The starting design is an 87-residue minibinder that lies along a strand of its target, a sporulation protein from Cytobacillus (possibly just one domain of it). All structures and binding outcomes here are predictions from modelling, not measurements.

Target: MLKKYALKMGIGMKKIHLSTNEKEYKEGHIIEGGIKFFGGLIPQKIRRYDIDLIACNQKNDKEEIVRSHSVFCSIPVQPNEQKETVFTLEIPSANEMNSQDNDYYIQANFMLDHKLEQSVRVAVKISPLATM

Starting binder: MKFKGLDYTVKEEGDRVFVYFYLPEKEVKSFLNLLEEEDVFKLEGDTEANIYEYPDEENSEDEEKRQRFIKMDMTEEQFENFAKLIQ

Co-folded model of the target and the binder:
């Protein structure tokens, strides 16, 4: 209940910026990206973050996690401090996915002190490898 | 419920320990939360533990039977804590 107000009051991270090195990828390739965190009004600690590749079915909006990397850590973020980290995610090969039926997102989920959670997502396009 | 009696495989490489096993898809989030709540990895400073989640190649269309392949990457000390928890 209080978590919603804590985020509105600038408790937690002020901003999370998620980026990828490309906007479009092919099946079986590797996504590379970065995350910038901007501290809020009080010191916080990142205890875990999950980087998920999410497939969203275009017809029913059902989401599934295709790949995930969770980092258990202890990263302090001071007020107004900027920090960065990088990530990679493997995209499943054509044998393991049907990319034409889905929209895809990279979502970063951050678990902070006091059970506070924050997330951000960006869209990416995943296409089949060209076959002749 | 605790994840007691997990059937896992261990590989050591350098100063890292890798652990592999399967979990029901619906239990993955509670598994991650348990590891955090129990402070299994005892994280300080720049130490990390990594968990990767992959689809099982034989995934059923029945959502109740869907499994995920889990790969964990940790230090030897963190592995000892993990092994004790799920013993």
């Amino acid at each position: 209940m209080l978590k919603k107000y804590a985020l509105k009051m600038g408790i937690g991270m002020k901003k999370i910026h998620l980026s990828t090195n490309e906007k479009e990828y092919k099946e079986g390739h590797i996504i590379e990206g970065g995350i910038k965190f901007f501290g809020g009004l009080i010191p916080q600690k990142i205890r875990r973050y999950d980087i998920d590749l999410i497939a969203c079915n275009q017809k029913n909006d059902k989401e599934e996690i295709v790949r995930s990397h969770s980092v258990f850590c202890s990263i302090p973020v001071q007020p107004n401090e900027q920090k960065e980290t990088v990530f990679t995610l493997e995209i499943p090969s054509a044998n393991e996915m049907n990319s034409q039926d889905n929209d895809y997102y990279i979502q970063a989920n951050f678990m902070l002190d006091h059970k506070l959670e924050q997330s951000v997502r960006v869209a990416v396009k995943i296409s089949p490898l060209a076959t002749m | 419920m605790k994840f007691k009696g997990l059937d896992y495989t261990v590989k050591e490489e350098g100063d890292r320990v890798f652990v592999y096993f399967y979990l029901p898809e619906k239990e993955v989030k509670s598994f991650l939360n348990l590891l955090e709540e129990e402070d299994v990895f005892k994280l300080e400073g720049d130490t990390e533990a990594n968990i990767y989640e992959y689809p099982d190649e034989e995934n059923s269309e029945d959502e109740e039977k869907r499994q995920r392949f889990i790969k964990m990457d940790m230090t030897e000390e963190q592995f000892e804590n993990f092994a004790k928890l799920i013993q």

The binder's third strand pairs with the target through backbone hydrogen bonds, Ala49 to Phe72, Ile51 to Ser70 and Glu53 to Ser68. Binder residues Leu32, Leu35, Phe41, Leu43 and Ile51 gather around the ring of target Phe72, while the first helix also meets target Arg47, Arg48 and Asp50. Each variant is made from the best design so far, the incumbent, and compared with it. Substitutions are always in the binder.

## Asparagine in place of Asp39

If asparagine replaces Asp39, predicted binding is likely to be comparable. Neither side chain makes a lasting target contact from this loop, so the charge appears dispensable.

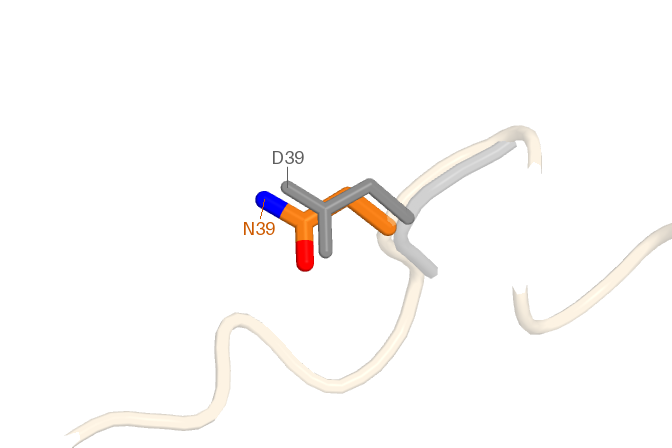
Asparagine in place of Asp39, with the old side chain gray and the new one orange; target residues, blue in close-ups, are too distant to appear. In every panel, a dashed line is a polar contact in that particular model; only those that persist from model to model count as bonds in the text.

## Asparagine in place of Phe41

Following a change from Phe41 to asparagine, the binder is predicted to bind more weakly. Asparagine still touches target Phe72 and adds a hydrogen bond to the backbone of Cys73, but binder Leu43 loses its contact with that cysteine. Even with new salt bridges elsewhere, a small amide seems a poor exchange for an aromatic ring.

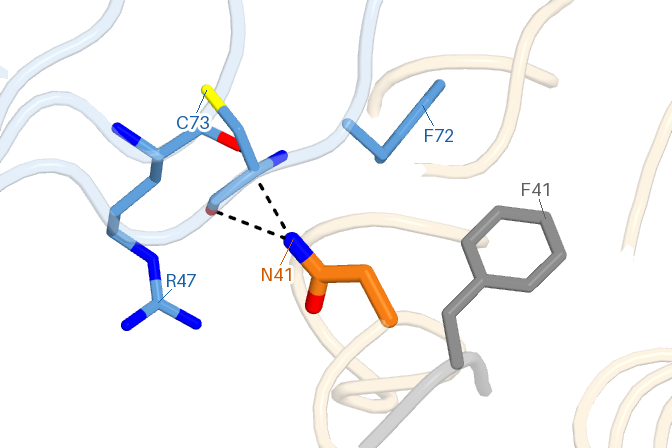
Asparagine in place of Phe41, with target Arg47, Phe72 and Cys73.

## Valine in place of Leu43

The variant with valine in place of Leu43 is predicted to show stronger binding than the incumbent. Both residues rest against target Phe72 and Cys73, but binder Glu48 now reaches Cys73 too, and Lys29 gains a salt bridge to target Asp52. The shorter side chain may let the loop settle closer. Val43 is carried forward.

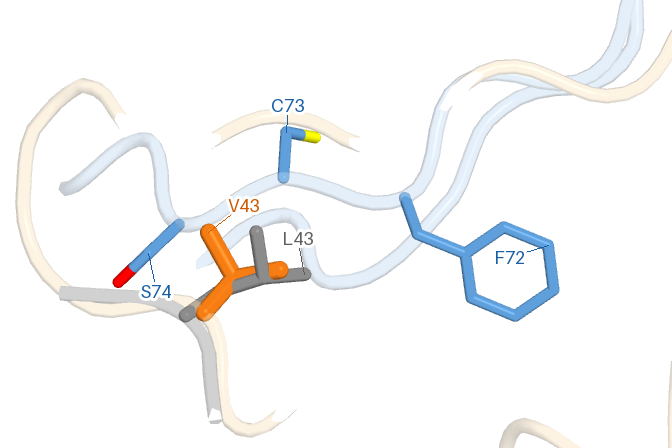
Valine in place of Leu43, with target Phe72, Cys73 and Ser74.

## Aspartate in place of Glu37

With aspartate in place of Glu37, predicted binding strength persists. A glancing contact with target Lys115 becomes a salt bridge, while binder Lys29 loses its bridges to target Asp50 and Asp52. Gain and loss may cancel, and Glu37 stays.

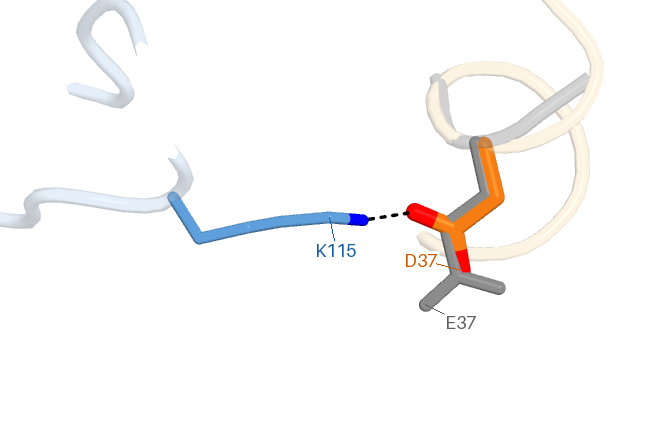
Aspartate in place of Glu37, with target Lys115.

## Glutamine in place of Leu35

If glutamine replaces Leu35, binding is expected to be far poorer. Leucine sits against target Phe72 from the first helix, whereas the variant cannot be placed reliably on the target. Its contacts are therefore unknown, but a polar amide plausibly disrupts the hydrophobic cluster.

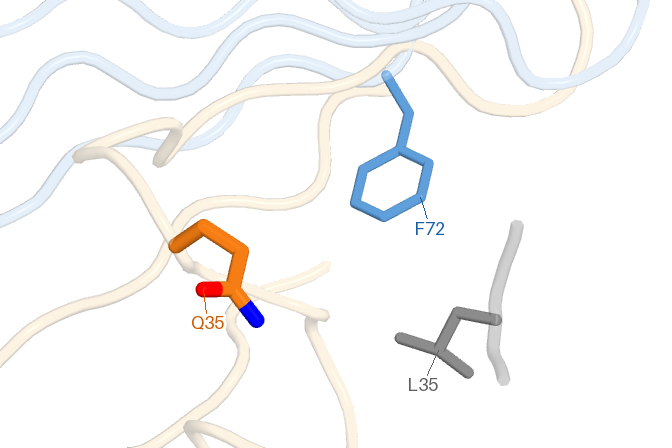
Glutamine in place of Leu35, overlaid on the earlier design's pose, with target Phe72.

## Phenylalanine in place of Val43

Following a change from Val43 to phenylalanine, the binder is predicted to bind more weakly. The ring keeps target Phe72 and Cys73 and extends to Ser74, while binder Glu48 loses Cys73. Reaching more of the target need not help, and this ring may be too bulky for the loop.

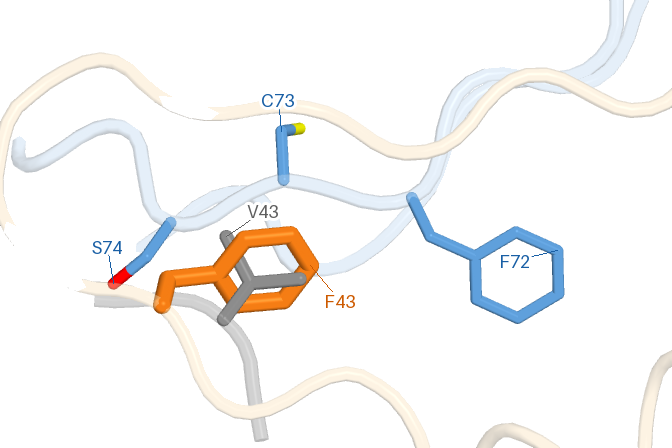
Phenylalanine in place of Val43, with target Phe72, Cys73 and Ser74.

## Isoleucine in place of Pro55

The variant with isoleucine in place of Pro55 is expected to outdo the incumbent in binding. Proline only grazes target Val66 and Arg67 from the end of the pairing strand, whereas isoleucine sits against Val66. A branched hydrophobic residue suits both a strand and a valine neighbour, which may explain the gain. Ile55 joins the incumbent.

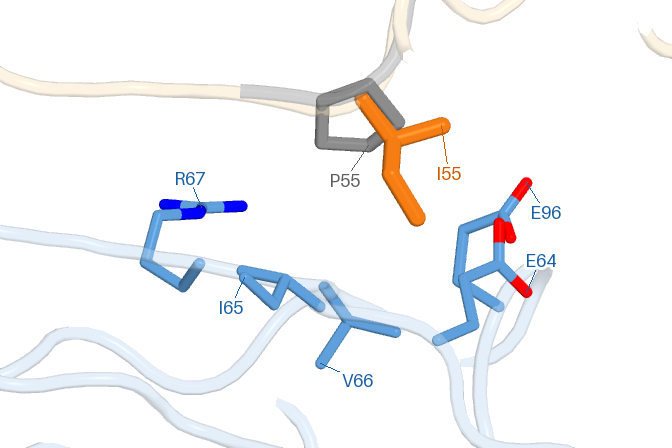
Isoleucine in place of Pro55, with target Glu64, Ile65, Val66, Arg67 and Glu96.

## Phenylalanines in place of Asn33 and Glu36

With phenylalanines replacing both Asn33 and Glu36, modelled binding strength holds steady. Position 33 gives up its hydrogen bond to target Arg48, and position 36 its salt bridge to the same residue. Phe36 keeps the contact with target Met111 and spreads across Arg47, Arg48 and Phe72, so packing may offset the lost polar bonds. Neither substitution is kept.

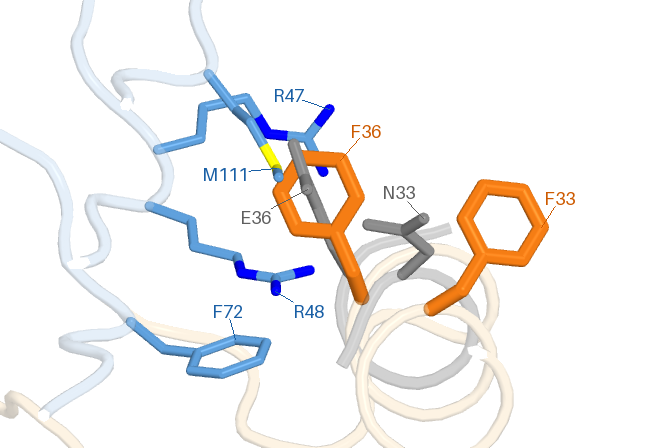
Phenylalanines in place of Asn33 and Glu36, with target Arg47, Arg48, Phe72 and Met111.

## Isoleucine in place of Val43

If isoleucine replaces Val43, binding is predicted to be similar. As with phenylalanine, target Ser74 comes within reach and binder Glu48 loses Cys73, so these contacts cannot explain the differing outcomes. The valine-like branching near the backbone may be what suits this site. Val43 stays.

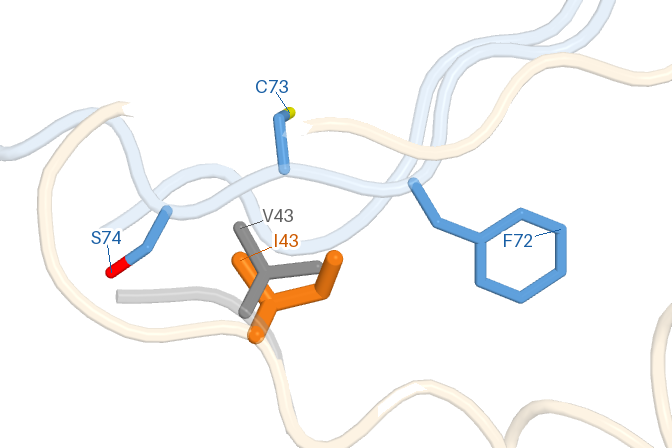
Isoleucine in place of Val43, with target Phe72, Cys73 and Ser74.

## Lysine in place of Arg68

Following a change from Arg68 to lysine, the binder is predicted to bind as strongly as before. Lysine keeps the hydrogen bond to the backbone of target Ile65 but drops the salt bridge to Glu64, which apparently contributes little. The incumbent stands.

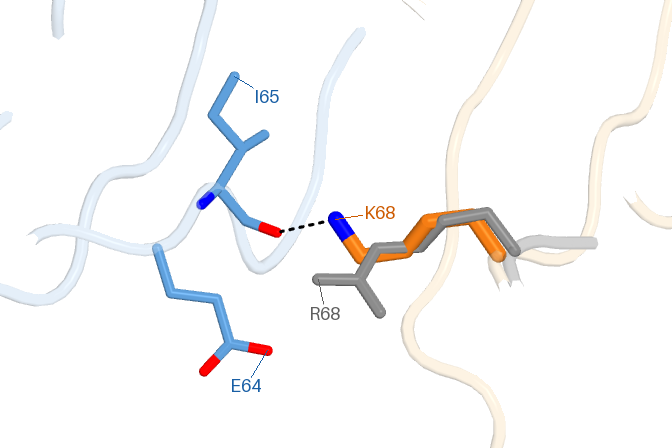
Lysine in place of Arg68, with target Glu64 and Ile65.

## Lysine in place of Glu53

The variant with lysine in place of Glu53 is predicted to show weaker binding than the incumbent. Backbone pairing with target Ser68 survives, and lysine adds hydrogen bonds to Ser68 and Ser70. However, binder Leu32 loses target Ser70 and Asn33 loses target Arg48, so the cost may lie in how the helix sits.

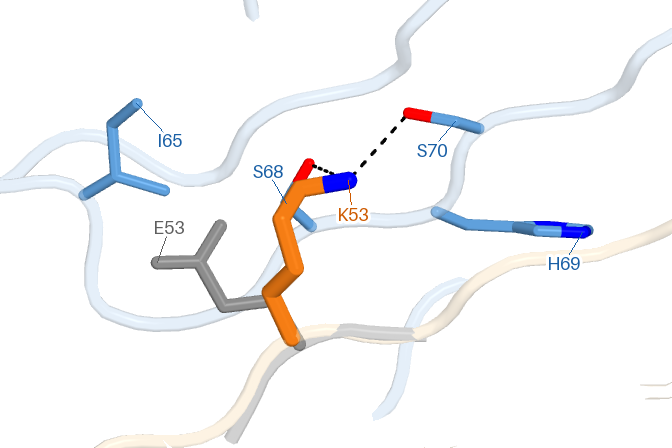
Lysine in place of Glu53, with target Ile65, Ser68, His69 and Ser70.

## Glutamine in place of Asp39, asparagine in place of Glu53

With glutamine for Asp39 and asparagine for Glu53, predicted binding strength shrinks. Position 39 still only brushes target Arg47, and position 53 keeps its contacts with Ser68. Elsewhere, binder Val43 leaves target Phe72 and Cys73, Leu32 leaves Ser70, and Lys42 approaches the similarly charged Arg47. These shifts may explain the decline, though neither substitution can be singled out.

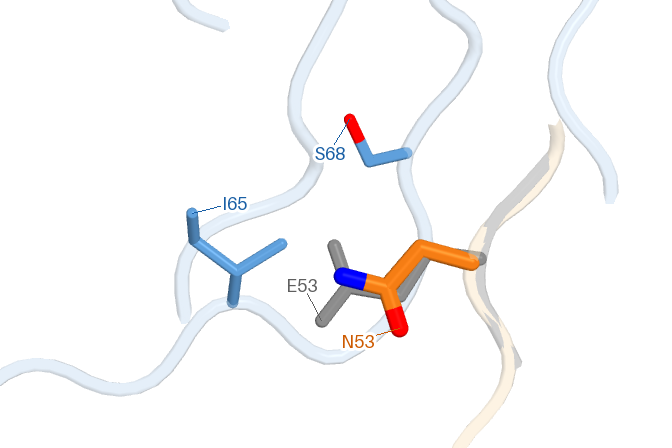
Asparagine in place of Glu53, with target Ile65 and Ser68.

## Leucine in place of Glu36, histidine in place of Asn50

If leucine replaces Glu36 and histidine replaces Asn50, binding is expected to be better. Position 36 trades its salt bridge to target Arg48 for packing against Arg47, Arg48 and Phe72, retains Met111, and hydrogen-bonds to Arg47 through its backbone. Arginine's long hydrocarbon stem can suit such a nonpolar partner. His50 preserves the hydrogen bond to target His69 and also lies against His69 and Val71. Either substitution could contribute, and both are carried forward.

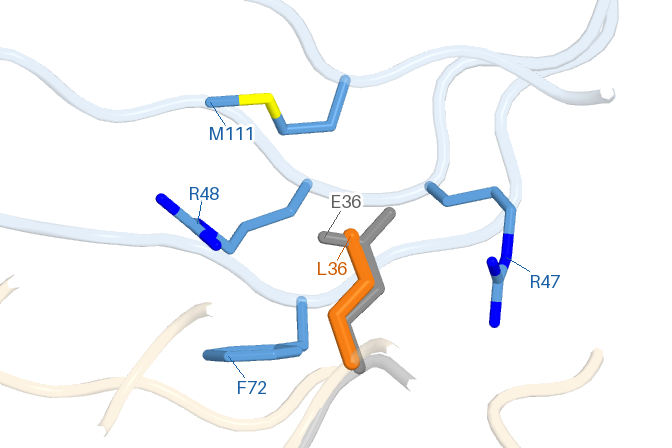
Leucine in place of Glu36, with target Arg47, Arg48, Phe72 and Met111.

## Aspartate in place of Glu48

Following a change from Glu48 to aspartate, the binder is expected to bind about as well. The shorter acid still touches target Val71 and Cys73. Binder Leu32 loses target Ser70 and Tyr52 loses its hydrogen bond to His69, at no evident cost. Glu48 remains.

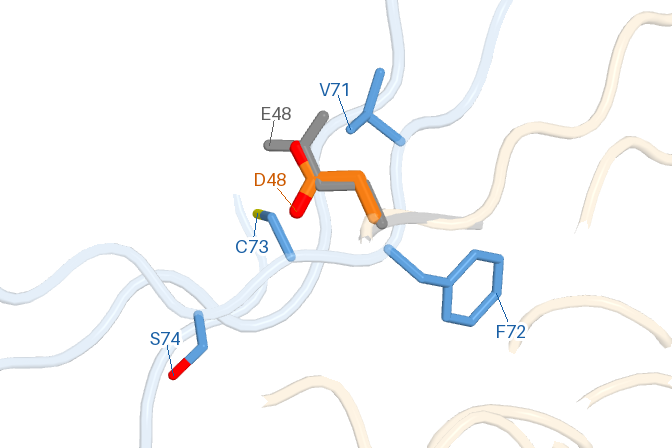
Aspartate in place of Glu48, with target Val71, Phe72, Cys73 and Ser74.

## Threonine in place of Glu48, asparagine in place of His50

The variant with threonine for Glu48 and asparagine for His50 is predicted to bind on par with the incumbent. Threonine keeps target Val71 but loses Cys73, and asparagine retains only the hydrogen bond to His69. This hints that Leu36 supplied most of the earlier gain, although threonine could be masking a loss. Neither substitution is adopted.

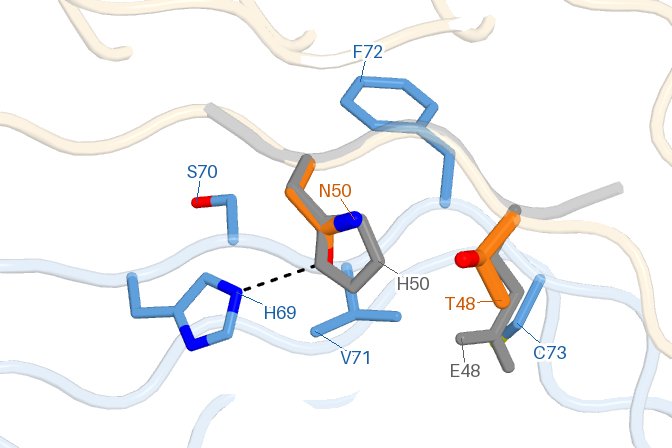
Threonine in place of Glu48 and asparagine in place of His50, with target residues His69 through Cys73.

## Leucine in place of Glu48

With leucine in place of Glu48, computed binding strength is maintained. Leucine touches target Cys73 but not Val71, and binder Tyr52 loses its hydrogen bond to target His69. This loop position seems to accept acidic, polar and nonpolar residues alike, and the incumbent is unchanged.

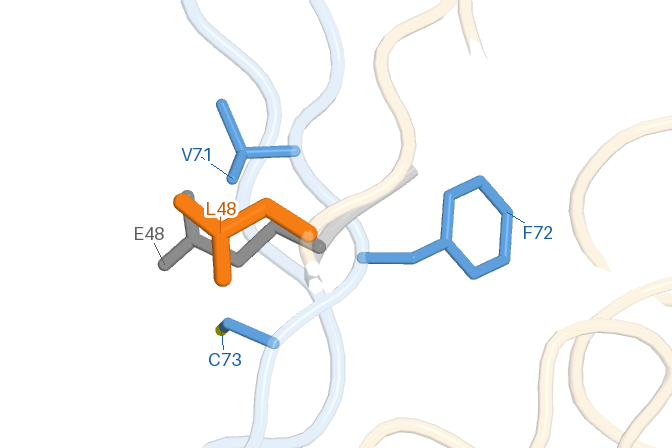
Leucine in place of Glu48, with target Val71, Phe72 and Cys73.

## Arginine in place of Glu53

If arginine replaces Glu53, binding is expected to be comparable. Arginine keeps the pairing with target Ser68 and reaches Ile65, while binder Ile55 gains target Glu96. Binder Lys29 loses its bridges to target Asp50 and Asp52 but escapes the like charge of Arg48. Positive charge alone therefore cannot explain the lysine result. Glu53 stays.

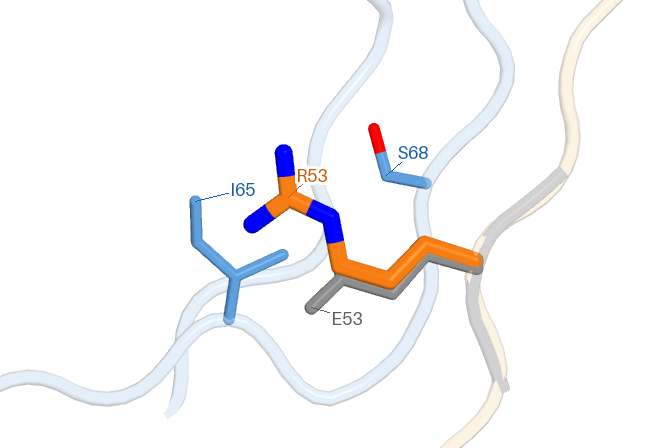
Arginine in place of Glu53, with target Ile65 and Ser68.

## The resulting design

The best design overall carries Leu36, Val43, His50 and Ile55. It has a confidently modelled interface and is predicted to bind far better than the start.

Final binder: MKFKGLDYTVKEEGDRVFVYFYLPEKEVKSFLNLLLEEDVFKVEGDTEAHIYEYIDEENSEDEEKRQRFIKMDMTEEQFENFAKLIQ

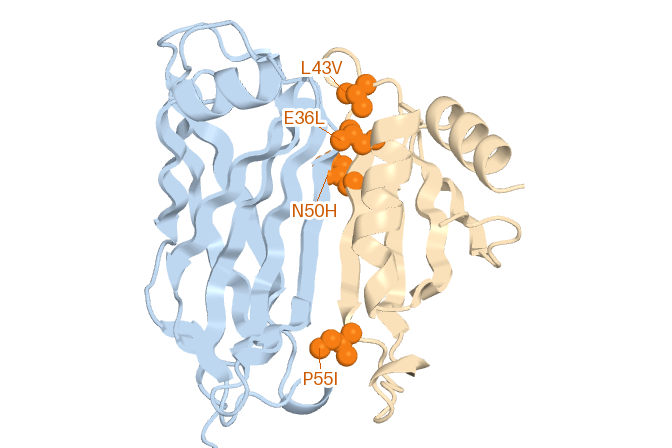
The whole final complex, with the target pale blue, the binder pale orange and side chains that differ from the start as orange spheres.

The predictions favor a binder that pairs a strand with target Ser68, Ser70 and Phe72 and surrounds the Phe72 ring with hydrophobic side chains. On the binder, that means leucine at 35, phenylalanine at 41, and compact, branched valine or isoleucine at 43. They also favor isoleucine at 55 against target Val66, and leucine at 36 against Arg47, Arg48 and Met111, with histidine or asparagine at 50 hydrogen-bonding to His69. Position 48 is permissive, and individual salt bridges at the edges seem to matter little. The choices to avoid are polar amides at 35 and 41, a bulky ring at 43, and lysine, or possibly asparagine, at 53.